The target is nitrate reductase from the alga Diacronema lutheri, in a sequence that may be just one domain of the enzyme. The site is a patch of helices, loops and strands, where a tryptophan and several aliphatic side chains lie among charged residues.

Target sequence: MIQLGKANGAARAELARVRDAVEAKLPASGEWADVAVMVNQIECKEPGCAPIETVISLLVIGAPRKAKVFKPVAEVTEADVDAVVLELLRIGAPAS

The binder is a nanobody, starting as: QVQLQESGGGLVQAGGSLRLSCAASGNLSNVILMGWYRQAPGKEREFVAGIFRDGSTIYADSVKGRFTISRDNAKNTVYLQMNSLKPEDTAVYYCAVAKLLSAASLRVEYYWGQGTQVTVSS

Predicted starting complex, target first:
Amino acid sequence: MIQLGKANGAARAELARVRDAVEAKLPASGEWADVAVMVNQIECKEPGCAPIETVISLLVIGAPRKAKVFKPVAEVTEADVDAVVLELLRIGAPAS
Amino acid sequence: QVQLQESGGGLVQAGGSLRLSCAASGNLSNVILMGWYRQAPGKEREFVAGIFRDGSTIYADSVKGRFTISRDNAKNTVYLQMNSLKPEDTAVYYCAVAKLLSAASLRVEYYWGQGTQVTVSS
């Protein structure tokens, strides 16, 4: 079981990198200063899932919005972040 | 609040190229994405390409490697260079701006151009 942050000090830097990349796509002033972006790694022990997953959360009123990238945080790319932001904001889905 | 003016559509043979332009004006605060959607007859409007406020780009899988989105920040204009066009790309193409209106609810509002027809003949 990999313990986030403590077992791998480099993971804290990677979590911050991904958080900063998400924040760079959002407005930075006014009411947006109150939106928190959180990035965590989780372990999945179930057969068939990725052993380490990255969860990106926007903390809003009510339940947080979350999206997963099925990779360790160190492997998360800018393309992954772009897709996550679209998912969290419900942009690019069919509709409207 | 946001006005979008599109140009560049038309009729082209398969394998050909077109370049779409979209000039945005009005209140562009809190824009998170500028980009292009398309709608073929009888189909739902679908995402094609977008450029985020930090300049990163994202594409639908069906157009990767053939289409390129770019932006001129001084003119608030986005471009879609469409190469290697296929009949399947035939659609009305809409310029879109997505604004993030509420931090509390993460509500996104879309502003749309009038659309420009792209027709790719075989």

Numbering runs sequentially along each chain, with no antibody scheme. All structures and effects here come from computation, and none has been measured.

At the start, the nanobody's CDR1 lies against target Pro27, Leu89 and Ile91. CDR2 meets the helical surface around target Lys25, Asp82 and Leu86, while CDR3 covers target Glu31 and Trp32 and reaches the strands. Each variant is made from and compared with the parent, the best design so far.

The first variant is Ile58→Arg/Leu100→Ala. Ile58 in CDR2 rests on target Asp82 and Leu86, and Leu100 in CDR3 on target Pro27, Trp32 and Leu89. The pair is predicted to impair binding. Arginine touches target Ala83 and Leu86 without forming a salt bridge to Asp82, and alanine falls short of Leu89. Lost hydrophobic packing is a plausible cause, though either edit could be responsible.

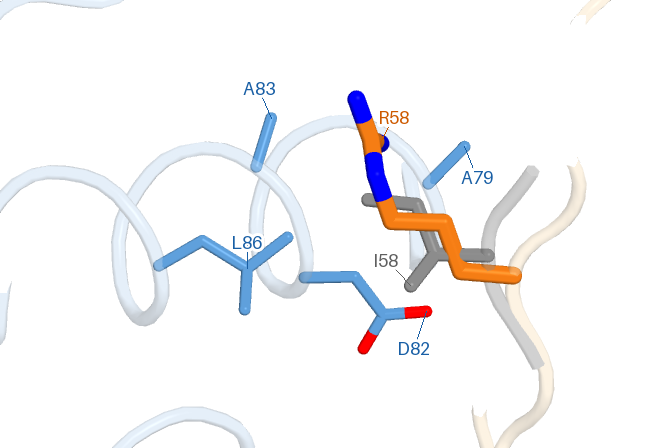
Ile58→Arg near target Asp82, Ala83 and Leu86, with the old side chain gray, the new one orange and target residues blue. Only one of the repeated predictions is pictured each time, with dashes for its possible hydrogen bonds; a bond that most other predictions lack is treated as absent in the text.

Next comes Phe52→Asp/Ile58→Phe/Leu106→Tyr. Phe52 in CDR2 lies against target Lys25, Asp82, Val85 and Leu86, sharing that surface with Ile58, while Leu106 in CDR3 sits among target Trp32, Leu58, Val60, Arg65 and Leu89. Predicted binding is greatly diminished, and the complex cannot be modelled reliably. A carboxylate near target Asp82 may be repelled, and the two new rings may crowd their surroundings.

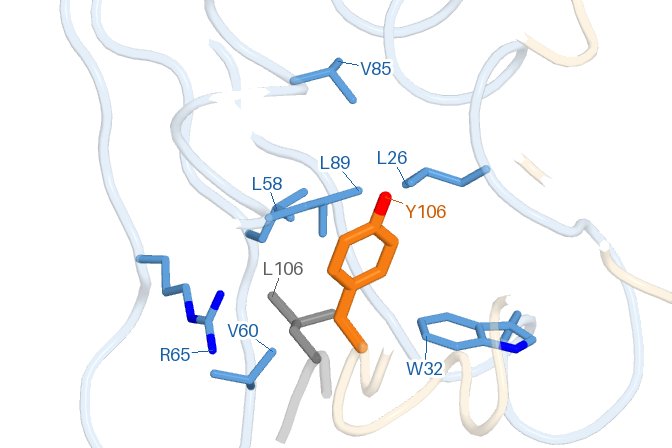
Leu106→Tyr, laid onto the parent's pose, among target Trp32, Leu58, Val60 and Arg65.

In Asp54→Ser/Tyr110→His, the CDR2 aspartate being replaced forms a salt bridge with target Lys25, albeit close to Glu78, and the CDR3 tyrosine hydrogen-bonds to the backbone of target Arg90. These edits are predicted to impair binding. Serine keeps a hydrogen bond to Lys25, and histidine leans on target Ile91 without the backbone bond. Giving up the charge pair may be the cost.

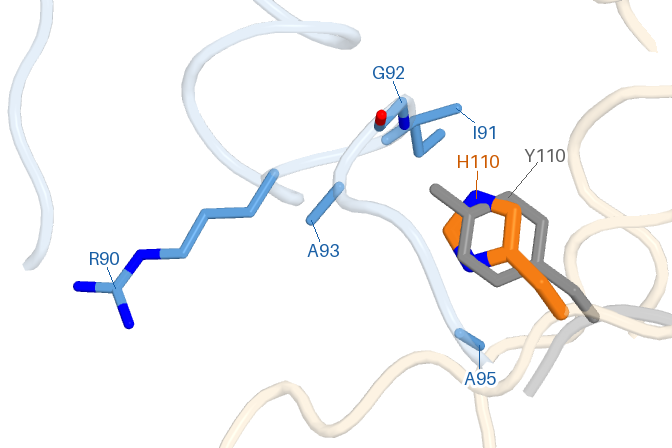
Tyr110→His beside target Arg90, Ile91 and Gly92.

Ser56→Gly/Ile58→Leu/Leu100→Thr changes a CDR2 serine that hydrogen-bonds to target Lys25 and Asp82, along with the aliphatic residues over target Leu86 and Trp32. The combination is predicted to diminish binding. Leucine retains the isoleucine's partners, but glycine loses both hydrogen bonds. Threonine bonds to Trp32 while releasing target Pro27 and Leu89, so one new polar contact there apparently does not cover the losses.

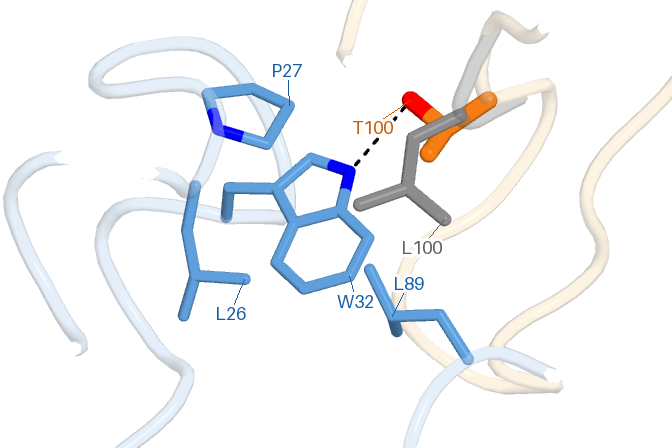
Leu100→Thr with target Pro27, Trp32 and Leu89.

In Leu33→Phe/Ser102→Val/Ala103→Lys, the first two positions only graze the target, Leu33 at target Leu86 and Ile91, and Ser102 at target Glu31 and Trp32. Ala103 packs against that second pair and bonds to Glu31 through its backbone. The edits are predicted to impair binding severely. No dependable arrangement emerges, so crowding by three larger side chains is only a guess.

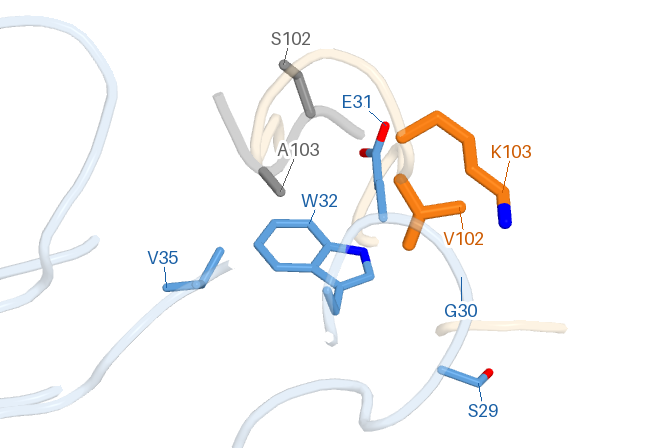
Ala103→Lys and Ser102→Val, placed on the parent's pose, near target Glu31 and Trp32.

Ala103→Ile alters that same alanine over target Glu31 and Trp32, this time alone. Predicted binding is essentially unchanged, and the parent stays. Isoleucine extends to target Val35, but the backbone hydrogen bond to Glu31 disappears, and the two effects may cancel.

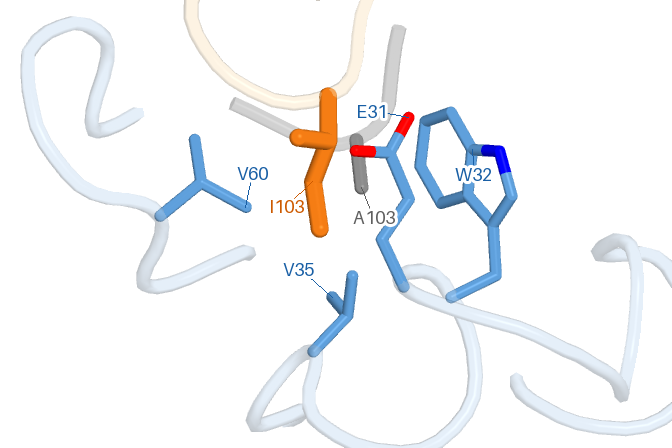
Ala103→Ile with target Glu31, Trp32 and Val35.

Lys99→Ala/Ala104→Asn/Tyr110→His lies wholly in CDR3. Lys99 has no stable partner, Ala104 brushes target Val60 and Ile61, and Tyr110 bonds to the backbone of target Arg90. This set is predicted to improve binding and becomes the parent. None of the new side chains makes a firm contact, while the nanobody's Asn30 moves from target Pro27 to Trp32. The contacts do not explain the gain, and no single edit can be credited.

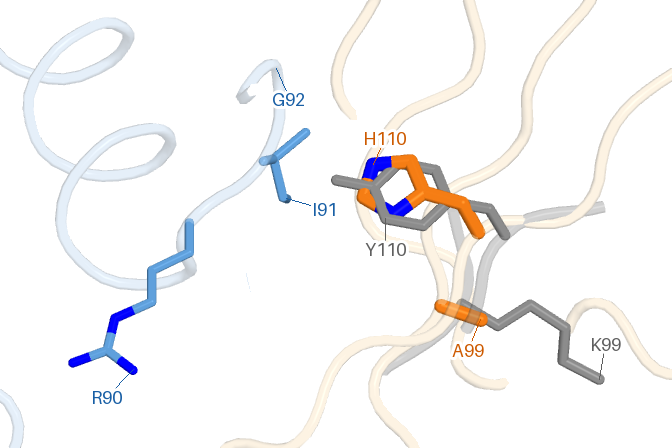
Tyr110→His and Lys99→Ala with target Arg90, Ile91 and Gly92.

Asn30→Phe/Leu100→Val follows. In this parent, Asn30 of CDR1 touches target Trp32, and Leu100 touches both Pro27 and Trp32. Together the edits are predicted to boost binding, and both are carried forward. Phenylalanine spans Pro27 and Trp32, while valine stays against the tryptophan and adds a backbone hydrogen bond to it. The nanobody's Ser102 and Asn104 also gain bonds to target Glu31, although Ser105 loses its bond to target Arg65. An aromatic ring suits proline and indole surfaces, and the shorter valine may let CDR3 settle toward Glu31.

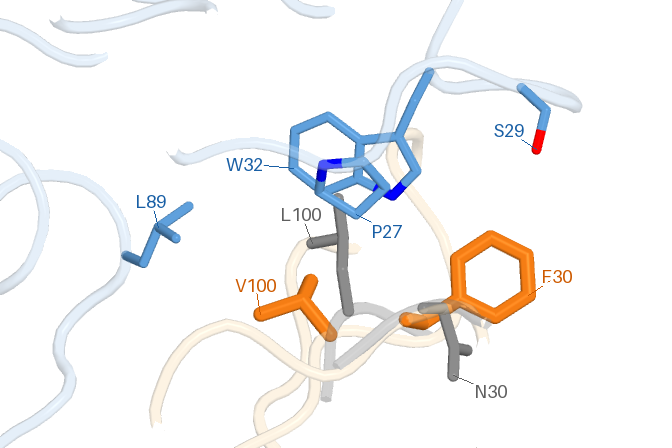
Leu100→Val and Asn30→Phe around target Pro27 and Trp32.

Ile32→Tyr replaces the CDR1 residue nestled among target Pro27, Leu89 and Ile91. This one edit is predicted to diminish binding sharply, leaving no trustworthy model of the complex. The likely reason is that a nonpolar recess fitted by isoleucine cannot take a long, rigid ring tipped with a hydroxyl.

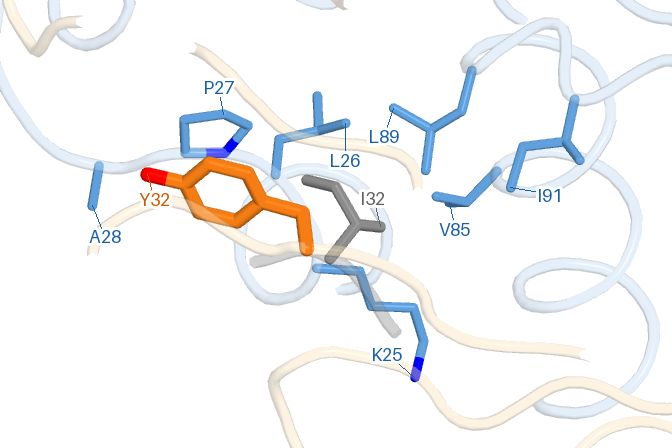
Ile32→Tyr among target Pro27, Leu89 and Ile91.

Ile32→Glu/Leu33→Ile/Ser56→Asn changes the same isoleucine, its lightly engaged neighbour, and the serine that now hydrogen-bonds to target Glu78 and Asp82. Binding is predicted to be greatly impaired, and the nanobody's placement becomes uncertain. Burying a charge against target Leu89 and Ile91 would be expensive, though the other edits may contribute.

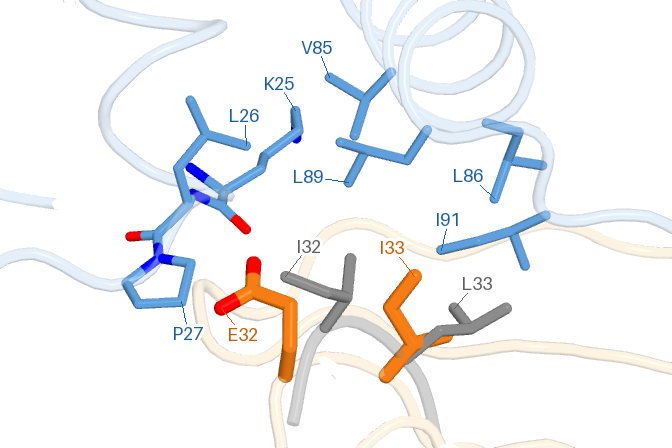
Ile32→Glu and Leu33→Ile, overlaid on the parent's pose, near target Pro27, Leu86, Leu89 and Ile91.

Ser56→Ala/Ser102→Glu exchanges two hydrogen-bonding serines, the first paired with target Glu78 and Asp82, the second with target Glu31. The prediction is for much diminished binding. Alanine hardly reaches the target, glutamate finds no lasting partner, and the nanobody shifts, pulling its Arg53 off target Lys25 and Leu26. Both hydroxyls served acidic groups, and the new glutamate probably adds repulsion from Glu31.

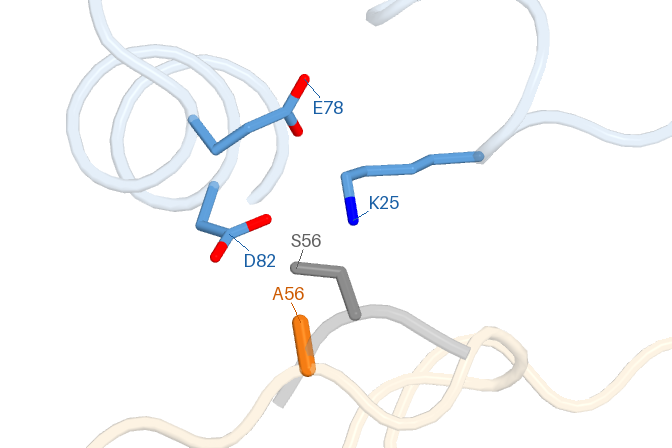
Ser56→Ala beside target Lys25, Glu78 and Asp82.

Glu109→Tyr concerns a CDR3 residue with no persistent target contact. The edit is predicted to improve binding and joins the parent. Tyrosine makes no steady contact either. Elsewhere, the nanobody's Ile58 gains contact with target Asp82, and its framework Tyr37 loses a bond to the backbone of target Gly92. These shifts offer no clear explanation; an indirect effect of charge or loop conformation is possible.

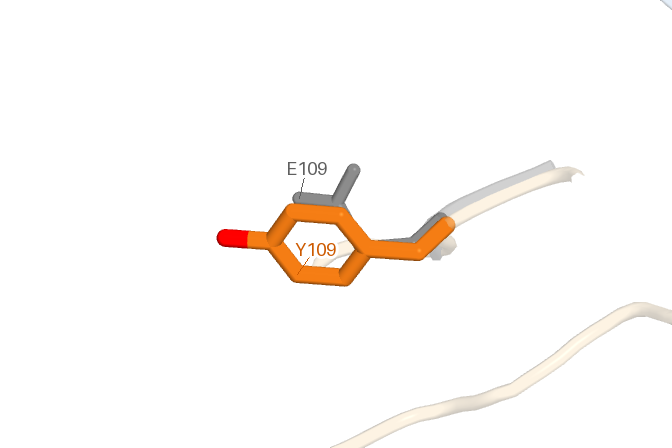
Glu109→Tyr, with no target residue near enough to draw.

Arg53→Phe/Asp54→Asn neutralizes two CDR2 residues. Arg53 lies along target Lys25 and Leu26 and bonds to the Leu26 backbone, while Asp54 touches target Ala24 and pairs with Lys25. The change is predicted to impair binding strongly. Phenylalanine preserves the packing but not the hydrogen bond, and asparagine only skims Ala24 and Lys25. This edge of the site seems to need polar partners as well as coverage.

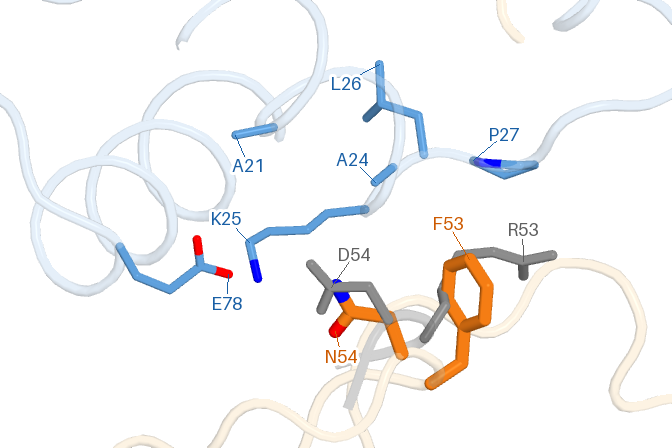
Arg53→Phe and Asp54→Asn with target Ala24, Lys25 and Leu26.

In Phe52→Ala/Val100→Pro/Asn104→Ala, the original ring covers target Val85 and Leu86, the valine's backbone bonds to target Trp32, and the asparagine now holds target Glu31 through both backbone and side chain. Predicted binding diminishes steeply, with no credible docked structure. The alanines remove packing and polar groups, and proline may distort CDR3, but their shares cannot be separated.

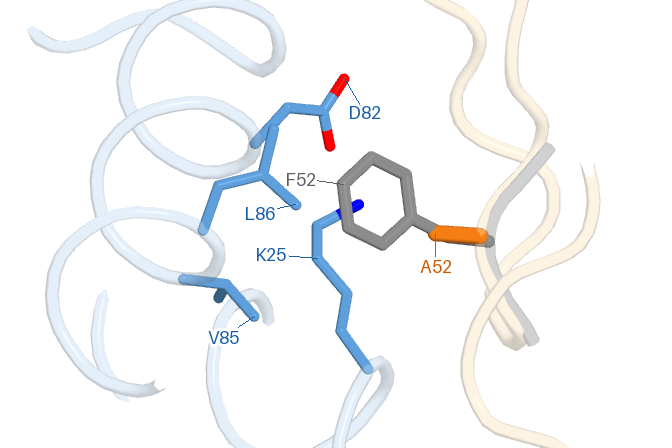
Phe52→Ala, set on the parent's pose, facing target Lys25, Asp82, Val85 and Leu86.

Phe52→Pro/Ser56→Asp/Ser105→Asp alters that ring, the serine bonded to target Glu78 and Asp82, and a CDR3 serine just touching target Arg65. These edits are predicted to impair binding heavily, and the interface cannot be placed with confidence. Beyond the loss of the ring, an aspartate at 56 would face two carboxylates and is likely to be repelled.

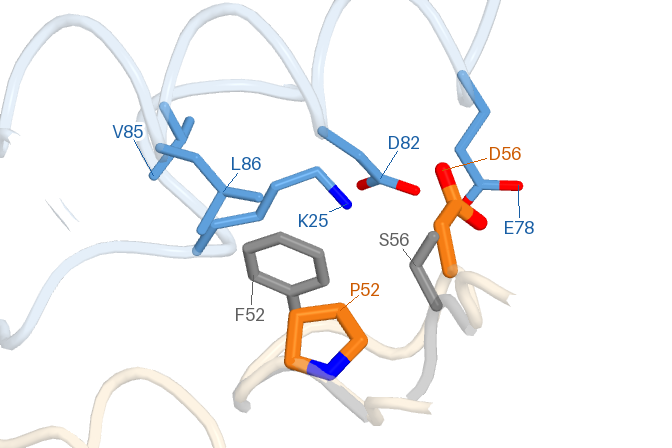
Phe52→Pro and Ser56→Asp, laid onto the parent's pose, near target Lys25, Glu78 and Asp82.

With Arg53→Thr/Ser102→Gly, the outgoing residues hydrogen-bond to the target's Leu26 backbone and Glu31, respectively. The pair is predicted to diminish binding greatly. Both replacements make only glancing contact, and the nanobody's Asn104 also loses its side-chain hold on Glu31. Shortening these residues probably loosens two parts of the interface at once.

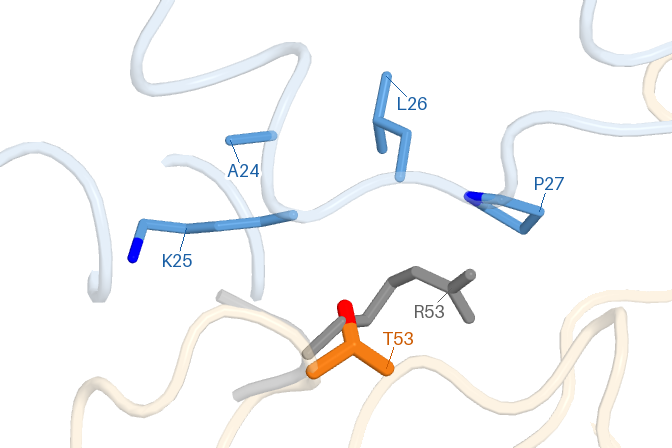
Arg53→Thr beside target Ala24, Lys25 and Leu26.

Ile32→Val/Leu33→Ala/Leu101→Tyr changes the isoleucine against target Pro27, Leu89 and Ile91, plus two leucines that brush target Leu86 and Trp32, respectively. Binding is predicted to be impaired. Valine keeps all three partners, alanine has no steady contact, and tyrosine remains peripheral. The contacts say little here, though smaller CDR1 side chains may fill the space less snugly.

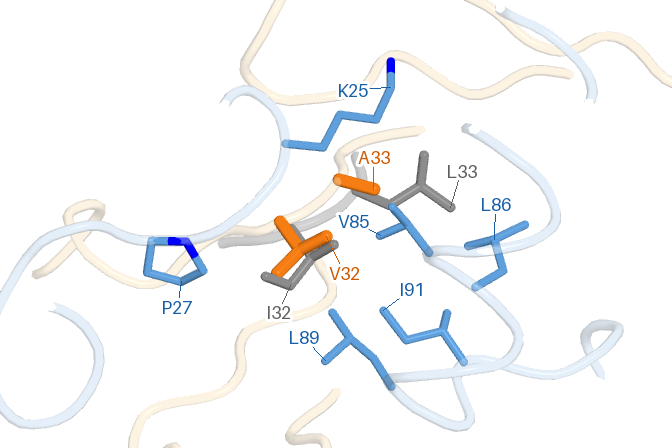
Ile32→Val and Leu33→Ala with target Pro27, Leu86, Leu89 and Ile91.

Phe52→Gly/Ser105→Pro replaces the ring lying on target Lys25, Asp82, Val85 and Leu86 and the serine near target Arg65. It is predicted to diminish binding drastically and yields no reliable complex. Glycine would leave the helical surface uncovered, and proline may additionally strain CDR3.

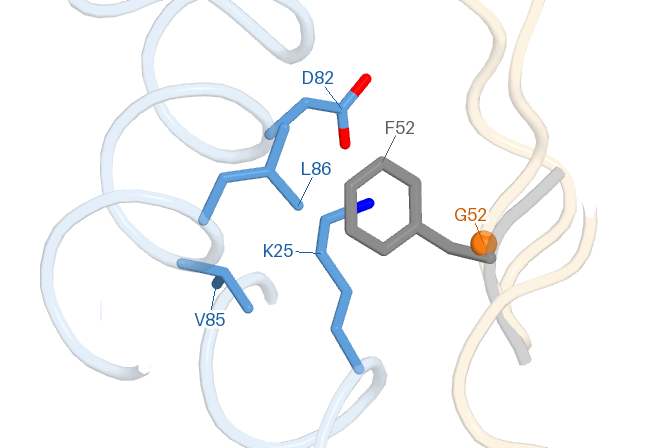
Phe52→Gly, placed on the parent's pose, opposite target Lys25, Asp82, Val85 and Leu86.

The best design overall carries Asn30→Phe/Lys99→Ala/Leu100→Val/Ala104→Asn/Glu109→Tyr/Tyr110→His. Together these edits are predicted to improve binding greatly over the start, and the interface is modelled with confidence.

Its sequence is: QVQLQESGGGLVQAGGSLRLSCAASGNLSFVILMGWYRQAPGKEREFVAGIFRDGSTIYADSVKGRFTISRDNAKNTVYLQMNSLKPEDTAVYYCAVAAVLSANSLRVYHYWGQGTQVTVSS

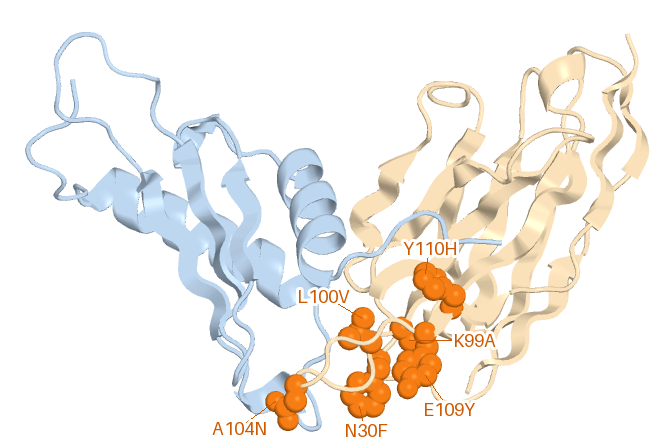
The final complex, with the target pale blue, the nanobody pale orange and side chains that differ from the start as orange spheres.

Against this target, the predictions favor closely fitted hydrophobic contacts bordered by specific polar ones. The nanobody's Ile32 fits among target Pro27, Leu89 and Ile91, where a medium aliphatic side chain seems best. Phe52 covers target Val85 and Leu86, and every variant lacking it fares far worse, although each carries other edits. Phe30 and Val100 are favored as a pair around target Trp32, with Leu106 packing between that tryptophan and the strands.

At the border, the predictions favor Arg53 bonded to the target's Leu26 backbone, an acid at 54 for target Lys25, and small neutral hydrogen-bond donors for the carboxylates: Ser56 for target Glu78 and Asp82, and Ser102 and Asn104 for target Glu31. Uncharged residues at the noncontacting positions 99 and 109 also accompany predicted gains, though only Glu109→Tyr is tested alone. The changes to avoid, judging mostly from combined edits, are a large ring or a charge at nanobody position 32, loss of the ring at 52, acids at 56 or 102, and removal of the border's hydrogen bonds and salt bridge.